User: How can a small helical binder grip a surface that mixes exposed leucines, charged side chains and loop backbone? The target is a TIGR01244 family phosphatase from Massilia.

Target sequence: MNIRYLDKEFAIAPQVAPGALPNLRDAGIATIICNRPDGEGNDQPSFAEVAEEARRHGVVAHYLPVVPGKITPRDVEAFAAIIADAPKPVLAYCRTGLRAETLWQLSDGLRQRGQSMAKGKA

Starting binder: QLSRREEEAEEEEFVEEVANPLLARLFRRLAERLARRLSSRSLARIARRLGRRDRRLAREFRRAVRRARQ

Computed backbone of the complex, before any changes:
Amino acid sequence: MNIRYLDKEFAIAPQVAPGALPNLRDAGIATIICNRPDGEGNDQPSFAEVAEEARRHGVVAHYLPVVPGKITPRDVEAFAAIIADAPKPVLAYCRTGLRAETLWQLSDGLRQRGQSMAKGKA
Amino acid sequence: QLSRREEEAEEEEFVEEVANPLLARLFRRLAERLARRLSSRSLARIARRLGRRDRRLAREFRRAVRRARQ
């Protein structure tokens, strides 16, 4: 399993197979984000299949598909919002992990602002 | 480490992703991370694909590869 941590609480990976969910849970992953649109590859598991296994193993699953080269500011905002409320650590995946990494890097400022607001509310 | 099929996937996605203007500021960082994962042959293919679009982009990519391998 090719998990790469970009932060203490955030990792990226290539496509997650439904069968990998027990291992992700044992590794401490609490949330997954799927950035890969259903139907992109021939042998690709659907998000529904991955999410079913995630639910079975107590892993929160979110679907935020982005097409390669077509990430928008709205996608970046949605990504940051999901992470703000999600149980950590979070693993985001797509075909190779690159789109997930890109969303993480683009969302850095928003994620910092969201953390400050959350702390102010406590 | 990566199979040829996996390298092809990373090549394709990188070239597609960096066409997006939102990624301009991240180009070097993404290129350096890719250089740590892909073979020299794969990196050369990426540089050629980028050069068809923009020769400066290919030059910047090759520079990032050199920095990542020091």
């Amino acid at each position: 399993m090719n998990i790469r941590y970009l932060d203490k609480e955030f990792a990226i990976a290539p496509q997650v197979a439904p069968g990998a969910l027990p291992n992700l849970r044992d590794a401490g992953i609490a949330t997954i984000i799927c950035n890969r649109p259903d139907g992109e590859g021939n042998d690709q598991p659907s998000f529904a299949e991955v999410a079913e296994e995630a639910r079975r193993h107590g892993v929160v699953a979110h679907y935020l598909p982005v097409v390669p080269g077509k990430i928008t500011p709205r996608d970046v905002e949605a990504f940051a919002a999901i992470i703000a409320d999600a149980p950590k650590p979070v693993l985001a995946y797509c075909r190779t992990g690159l789109r997930a990494e890109t969303l993480w890097q683009l969302s850095d400022g928003l994620r910092q602002r969201g953390q400050s607001m959350a702390k102010g509310k406590a | 480490q990566l199979s040829r099929r996996e390298e092809e996937a990373e090549e394709e996605e990188f070239v597609e992703e960096v066409a997006n203007p939102l990624l301009a500021r991240l180009f070097r960082r993404l290129a350096e991370r890719l250089a740590r994962r892909l073979s020299s042959r794969s990196l050369a293919r990426i540089a050629r694909r980028l050069g068809r679009r923009d020769r400066r982009l290919a030059r910047e990519f090759r520079r990032a590869v050199r920095r990542a391998r020091q």

Reply: It has to cover the nonpolar patches while giving buried polar groups partners in place of water. The starting design, our first reference, approaches with two helices and their connecting loop. All structures here are computed, and each change in binding reflects a model's rating of the predicted interface, not a measurement.

User: What does Ala9Met/Phe14Leu/Arg29Ile do? In the binder's first helix, Ala9 grazes target Arg95 and Thr96, and Phe14 rests on target Leu98. In its second, Arg29 hydrogen-bonds to target Gln105.

Reply: This mutant is strongly disfavored by the calculation and has no reliable placement. Isoleucine cannot supply arginine's hydrogen bond, but any of the replacements could be responsible.

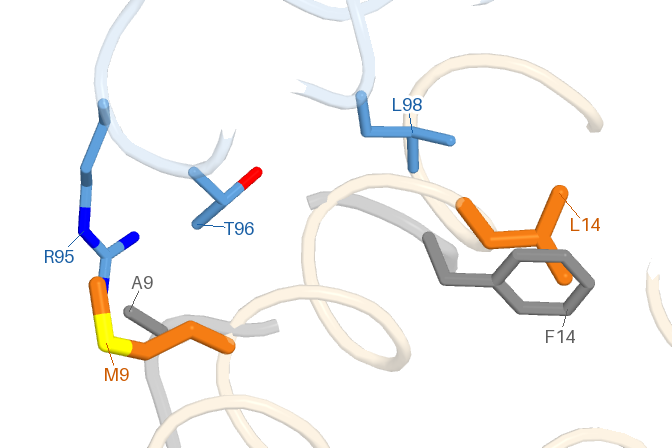
Ala9Met and Phe14Leu near target Arg95, Thr96 and Leu98, with old side chains gray, new ones orange and target residues blue. Here and below, any dashes link polar atoms that lie close in one sampled model; the text goes by what most predictions agree on, which may be fewer bonds.

User: And Glu13Phe/Glu17Val/Leu26Ile? First-helix Glu13 hydrogen-bonds to target Thr96, touches Leu98 and forms a salt bridge with Arg99. Nearby Glu17 meets target Pro68, Leu98 and the Gly69 backbone, while second-helix Leu26 lies against target Gln105 and Leu106.

Reply: The calculation heavily disfavors it, leaving the pose uncertain. Removing both carboxylates may cost polar anchoring, though the effects cannot be separated.

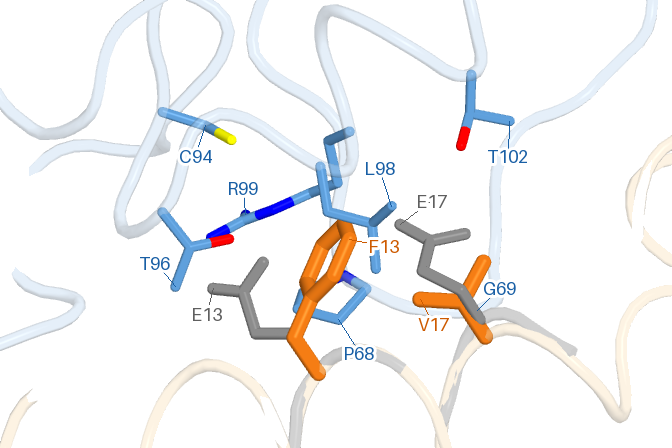
Glu13Phe and Glu17Val, overlaid on the earlier design's pose, near target Pro68, Thr96, Leu98 and Arg99.

User: What about Glu13Val alone, at that contact with target Thr96 and Arg99?

Reply: It too is strongly disfavored, with no dependable pose. Valine offers neither charge nor a hydrogen-bonding side chain, which suggests that glutamate's polar interactions matter here.

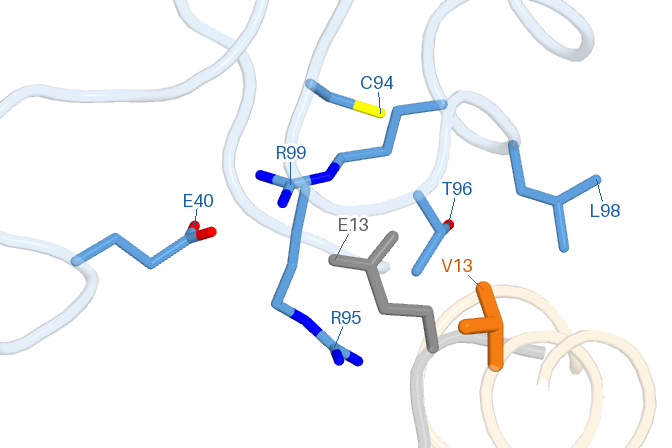
Glu13Val beside target Thr96, Leu98 and Arg99.

User: Take Glu13Arg/Phe14Ile/Arg33His. Besides the first-helix contacts around target Leu98, this alters second-helix Arg33, which pairs with target Glu101.

Reply: The mutant is disfavored by a wide margin and cannot be placed with confidence. A positive charge facing target Arg99 could repel it, and histidine may not reach target Glu101, but neither effect is isolated.

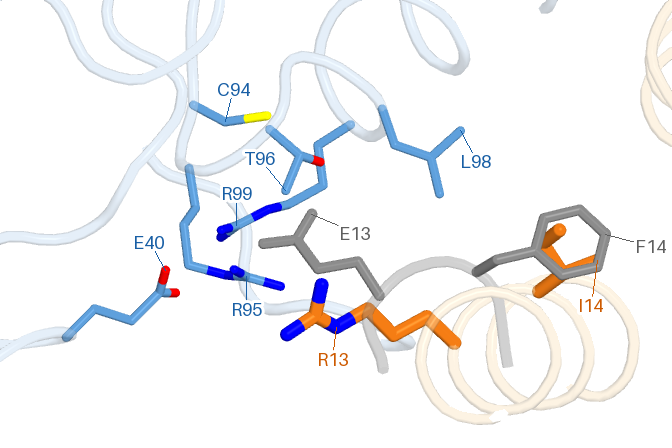
Glu13Arg and Phe14Ile near target Thr96, Leu98 and Arg99.

User: In the binder's loop, Asn20 hydrogen-bonds to the backbone of target Gly69 and Ile71. How does Asn20Asp fare?

Reply: The calculation strongly disfavors it and settles on no clear pose. Aspartate keeps the shape but cannot donate a side-chain hydrogen bond, which may matter with these particular neighbors.

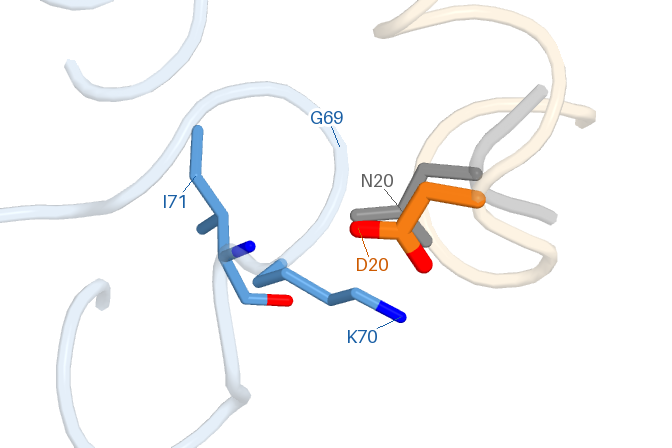
Asn20Asp beside target Gly69, Lys70 and Ile71.

User: What of Glu13Ala/Phe14Val/Asn20Tyr, spanning the contacts with target Arg99, Leu98 and the Gly69 loop?

Reply: It is sharply disfavored, and its placement is unresolved. Losing the salt bridge, shrinking a nonpolar side chain and crowding the loop are all plausible causes.

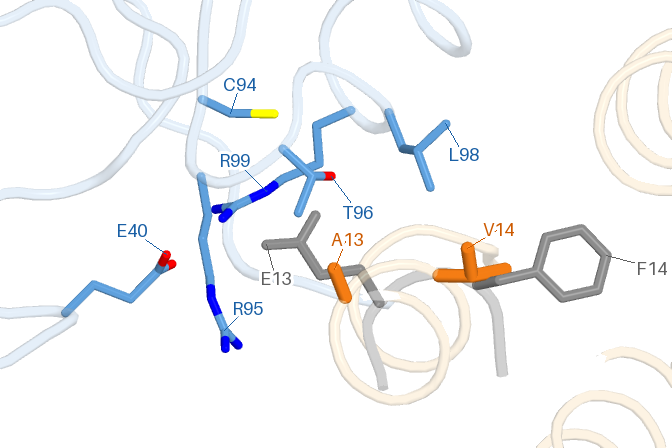
Glu13Ala and Phe14Val near target Thr96, Leu98 and Arg99.

User: First-helix Glu12 forms a salt bridge with target Arg95. What happens with Glu12Ala?

Reply: This replacement is strongly disfavored by the calculation, and no trustworthy pose emerges. Alanine cannot pair with arginine, so the bridge probably helps position the helix.

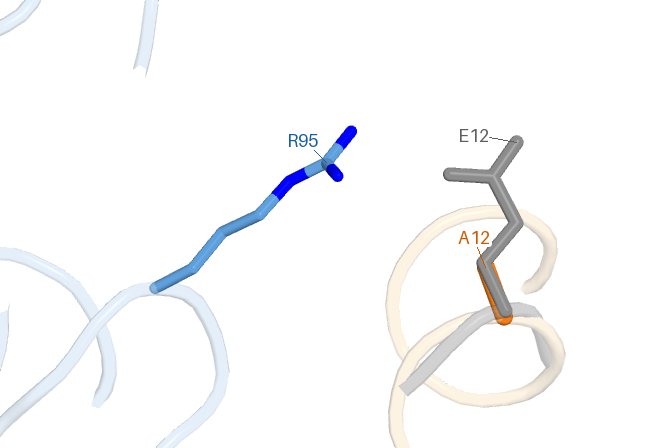
Glu12Ala beside target Arg95.

User: Consider Glu17Leu/Asn20Leu/Leu23Ile. Binder Glu17 and Asn20 both hydrogen-bond to the target's Gly69 backbone, and second-helix Leu23 sits against target Thr102.

Reply: The calculation disfavors this mutant heavily and leaves its position in doubt. Neither new leucine can hydrogen-bond through its side chain, so the target loop may lack partners, though the isoleucine could also contribute.

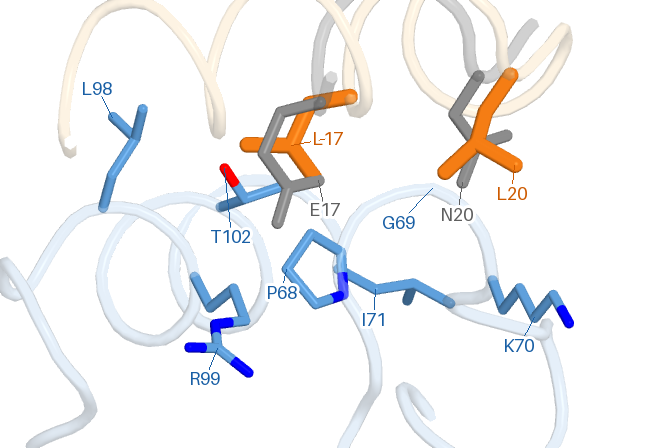
Glu17Leu and Asn20Leu near target Pro68, Gly69, Ile71 and Leu98.

User: First-helix Glu16 leans on target Pro68. What does Glu16Asp do?

Reply: It is plainly disfavored. Aspartate only brushes target Pro68 and Gly69. The charge is unchanged, so the shorter reach is the likely cost.

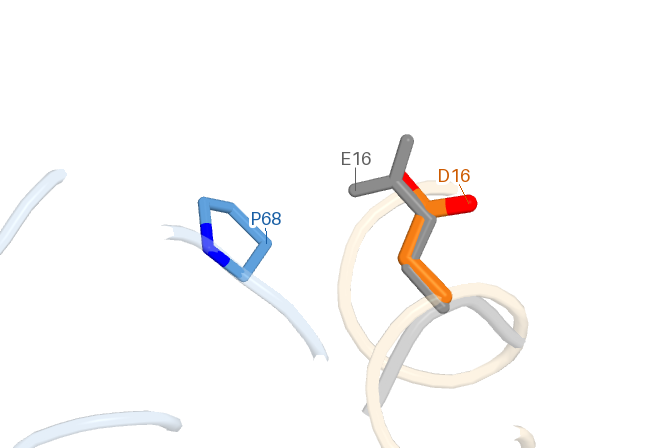
Glu16Asp beside target Pro68.

User: And Asn20Arg, where the binder's loop meets the backbone of target Gly69 and Ile71?

Reply: Arginine is strongly disfavored, with no convincing pose. It may be too long for such a close approach, and its charge could be unwelcome near target Lys70.

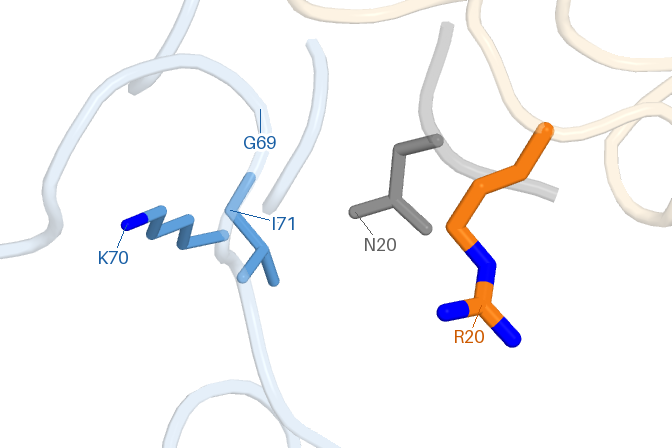
Asn20Arg beside target Gly69, Lys70 and Ile71.

User: Early in the second helix, Leu22 nestles among target Ile71, Thr72 and Leu106. What about Leu22Trp?

Reply: The calculation disfavors it by a large margin and finds no reliable arrangement. The indole ring is probably too bulky for a space that suits leucine.

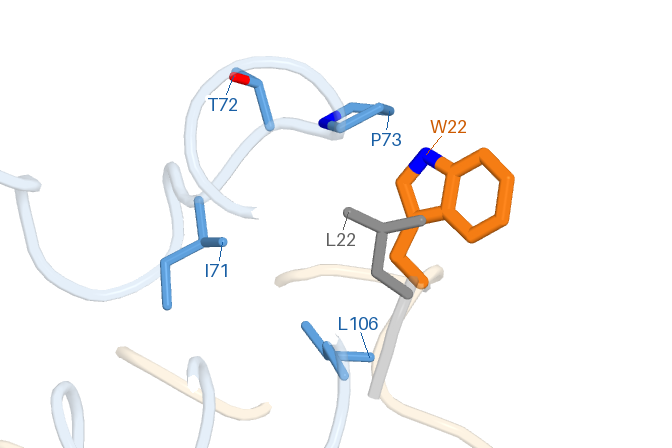
Leu22Trp among target Ile71, Thr72, Pro73 and Leu106.

User: How about Glu17Leu/Leu22Ala/Arg37Ile? Binder Glu17 and Leu22 both contact the target's Pro68 to Thr72 loop, and second-helix Arg37 lies against target Arg4 despite their like charges.

Reply: This combination is strongly disfavored. In the binder, Leu17 touches target Leu98, Ala22 makes no lasting contact, Ile37 only skims target Arg4, and Asn20 loses its hydrogen bond to target Gly69. Emptying leucine's space at position 22 may loosen the fit, but the blame cannot be assigned.

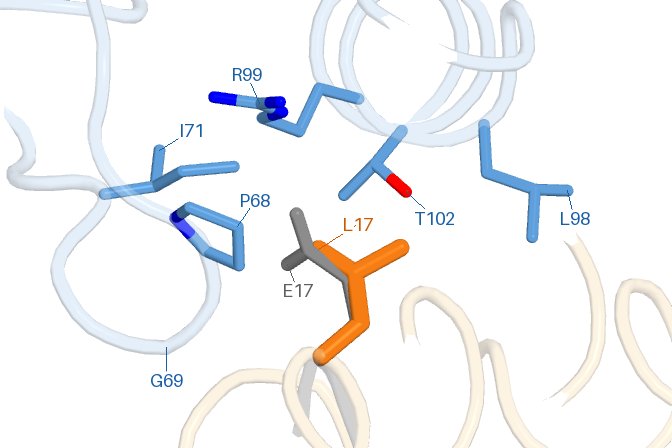
Glu17Leu near target Pro68, Gly69 and Leu98.

User: What does Glu10Met/Asn20Asp/Leu26Val do? First-helix Glu10 touches target Thr96, binder Asn20 holds the target's loop backbone, and binder Leu26 meets target Gln105 and Leu106.

Reply: It is clearly favored by the calculation and becomes the reference, with all its replacements carried forward. Met10 and Val26 keep their predecessors' partners, while Asp20 touches target Gly69 and retains the backbone hydrogen bond to target Ile71. Binder Glu17 gives up its bond to target Gly69, touches target Arg99 and hydrogen-bonds to target Thr102.

Since Asn20Asp alone is disfavored, its effect evidently depends on context. The smaller valine may let the helices settle differently, but no single replacement can take the credit.

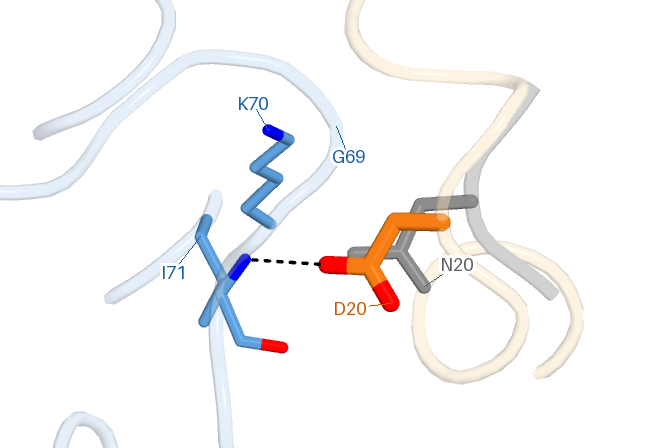
Asn20Asp beside target Gly69, Lys70 and Ile71.

User: In this reference, binder Val26 rests against target Gln105 and Leu106. How does Val26Met compare?

Reply: Methionine is heavily disfavored, and the pose becomes uncertain. Its long, flexible side chain may fit this spot less well than compact valine.

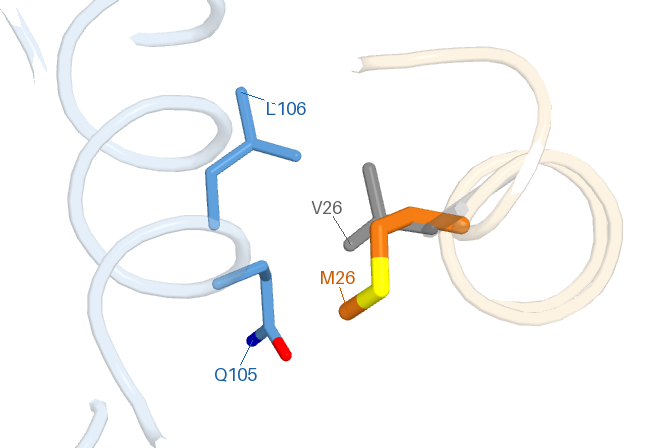
Val26Met beside target Gln105 and Leu106.

User: Binder Glu16 now just grazes target Pro68 and Gly69. What about Glu16Asn?

Reply: The calculation strongly disfavors it. Asparagine makes the same faint contacts, so they do not explain the result. Both asparagine and aspartate support helices less well than glutamate, which might account for both outcomes at this position.

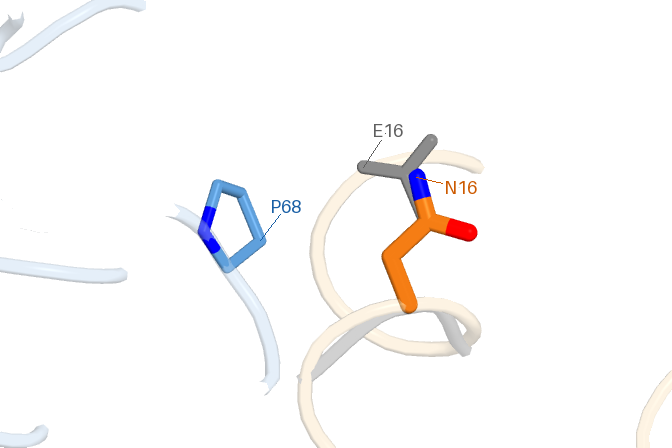
Glu16Asn beside target Pro68.

User: And Glu17Leu alone? In the reference, binder Glu17 touches target Pro68, Leu98 and Arg99 and hydrogen-bonds to target Thr102.

Reply: This mutant is plainly favored by the calculation and becomes the reference. Leu17 lies against target Pro68 and Leu98, giving up the other contacts. Binder Met10 and Leu34 now also reach target Leu98, while binder Phe14 leaves it. A nonpolar side chain probably suits this patch better than a partly buried charge. The disfavored mutants containing Glu17Leu have other replacements and a different background, either of which could mask the benefit.

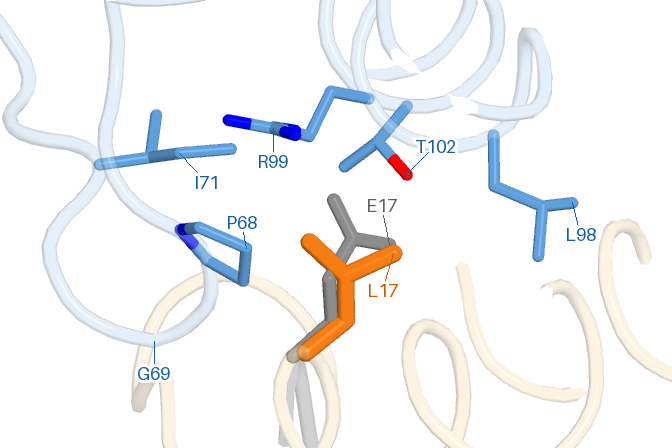
Glu17Leu near target Pro68, Leu98, Arg99 and Thr102.

User: Which design comes out best overall?

Reply: The one carrying Glu10Met/Glu17Leu/Asn20Asp/Leu26Val. It is strongly favored over the start and has a confidently predicted interface.

Final binder: QLSRREEEAMEEEFVELVADPLLARVFRRLAERLARRLSSRSLARIARRLGRRDRRLAREFRRAVRRARQ

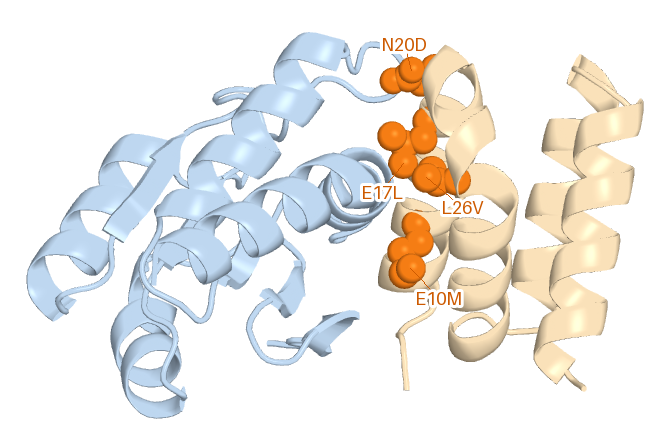
The whole final complex, with the target pale blue, the binder pale orange and side chains that differ from the start as orange spheres.

User: What does this target want from a binder?

Reply: The predictions favor nonpolar cover bordered by matched charges. Binder Glu12 and Glu13 pair with target Arg95 and Arg99, while Met10, Leu17 and Leu34 gather around target Leu98. Binder Leu22 fits between target Ile71 and Leu106, with compact Val26 nearby. A short polar residue at binder position 20 meets the target's loop backbone, though aspartate is favored only alongside Met10 and Val26.

Binder Leu23 and Leu30 cover target Thr102, and binder Arg29 and Arg33 engage target Gln105 and Glu101, but none of these is tested alone. The predictions argue against removing the binder's acids at 12 or 13, shortening Glu16, or introducing arginine at 20, tryptophan at 22 or methionine at 26.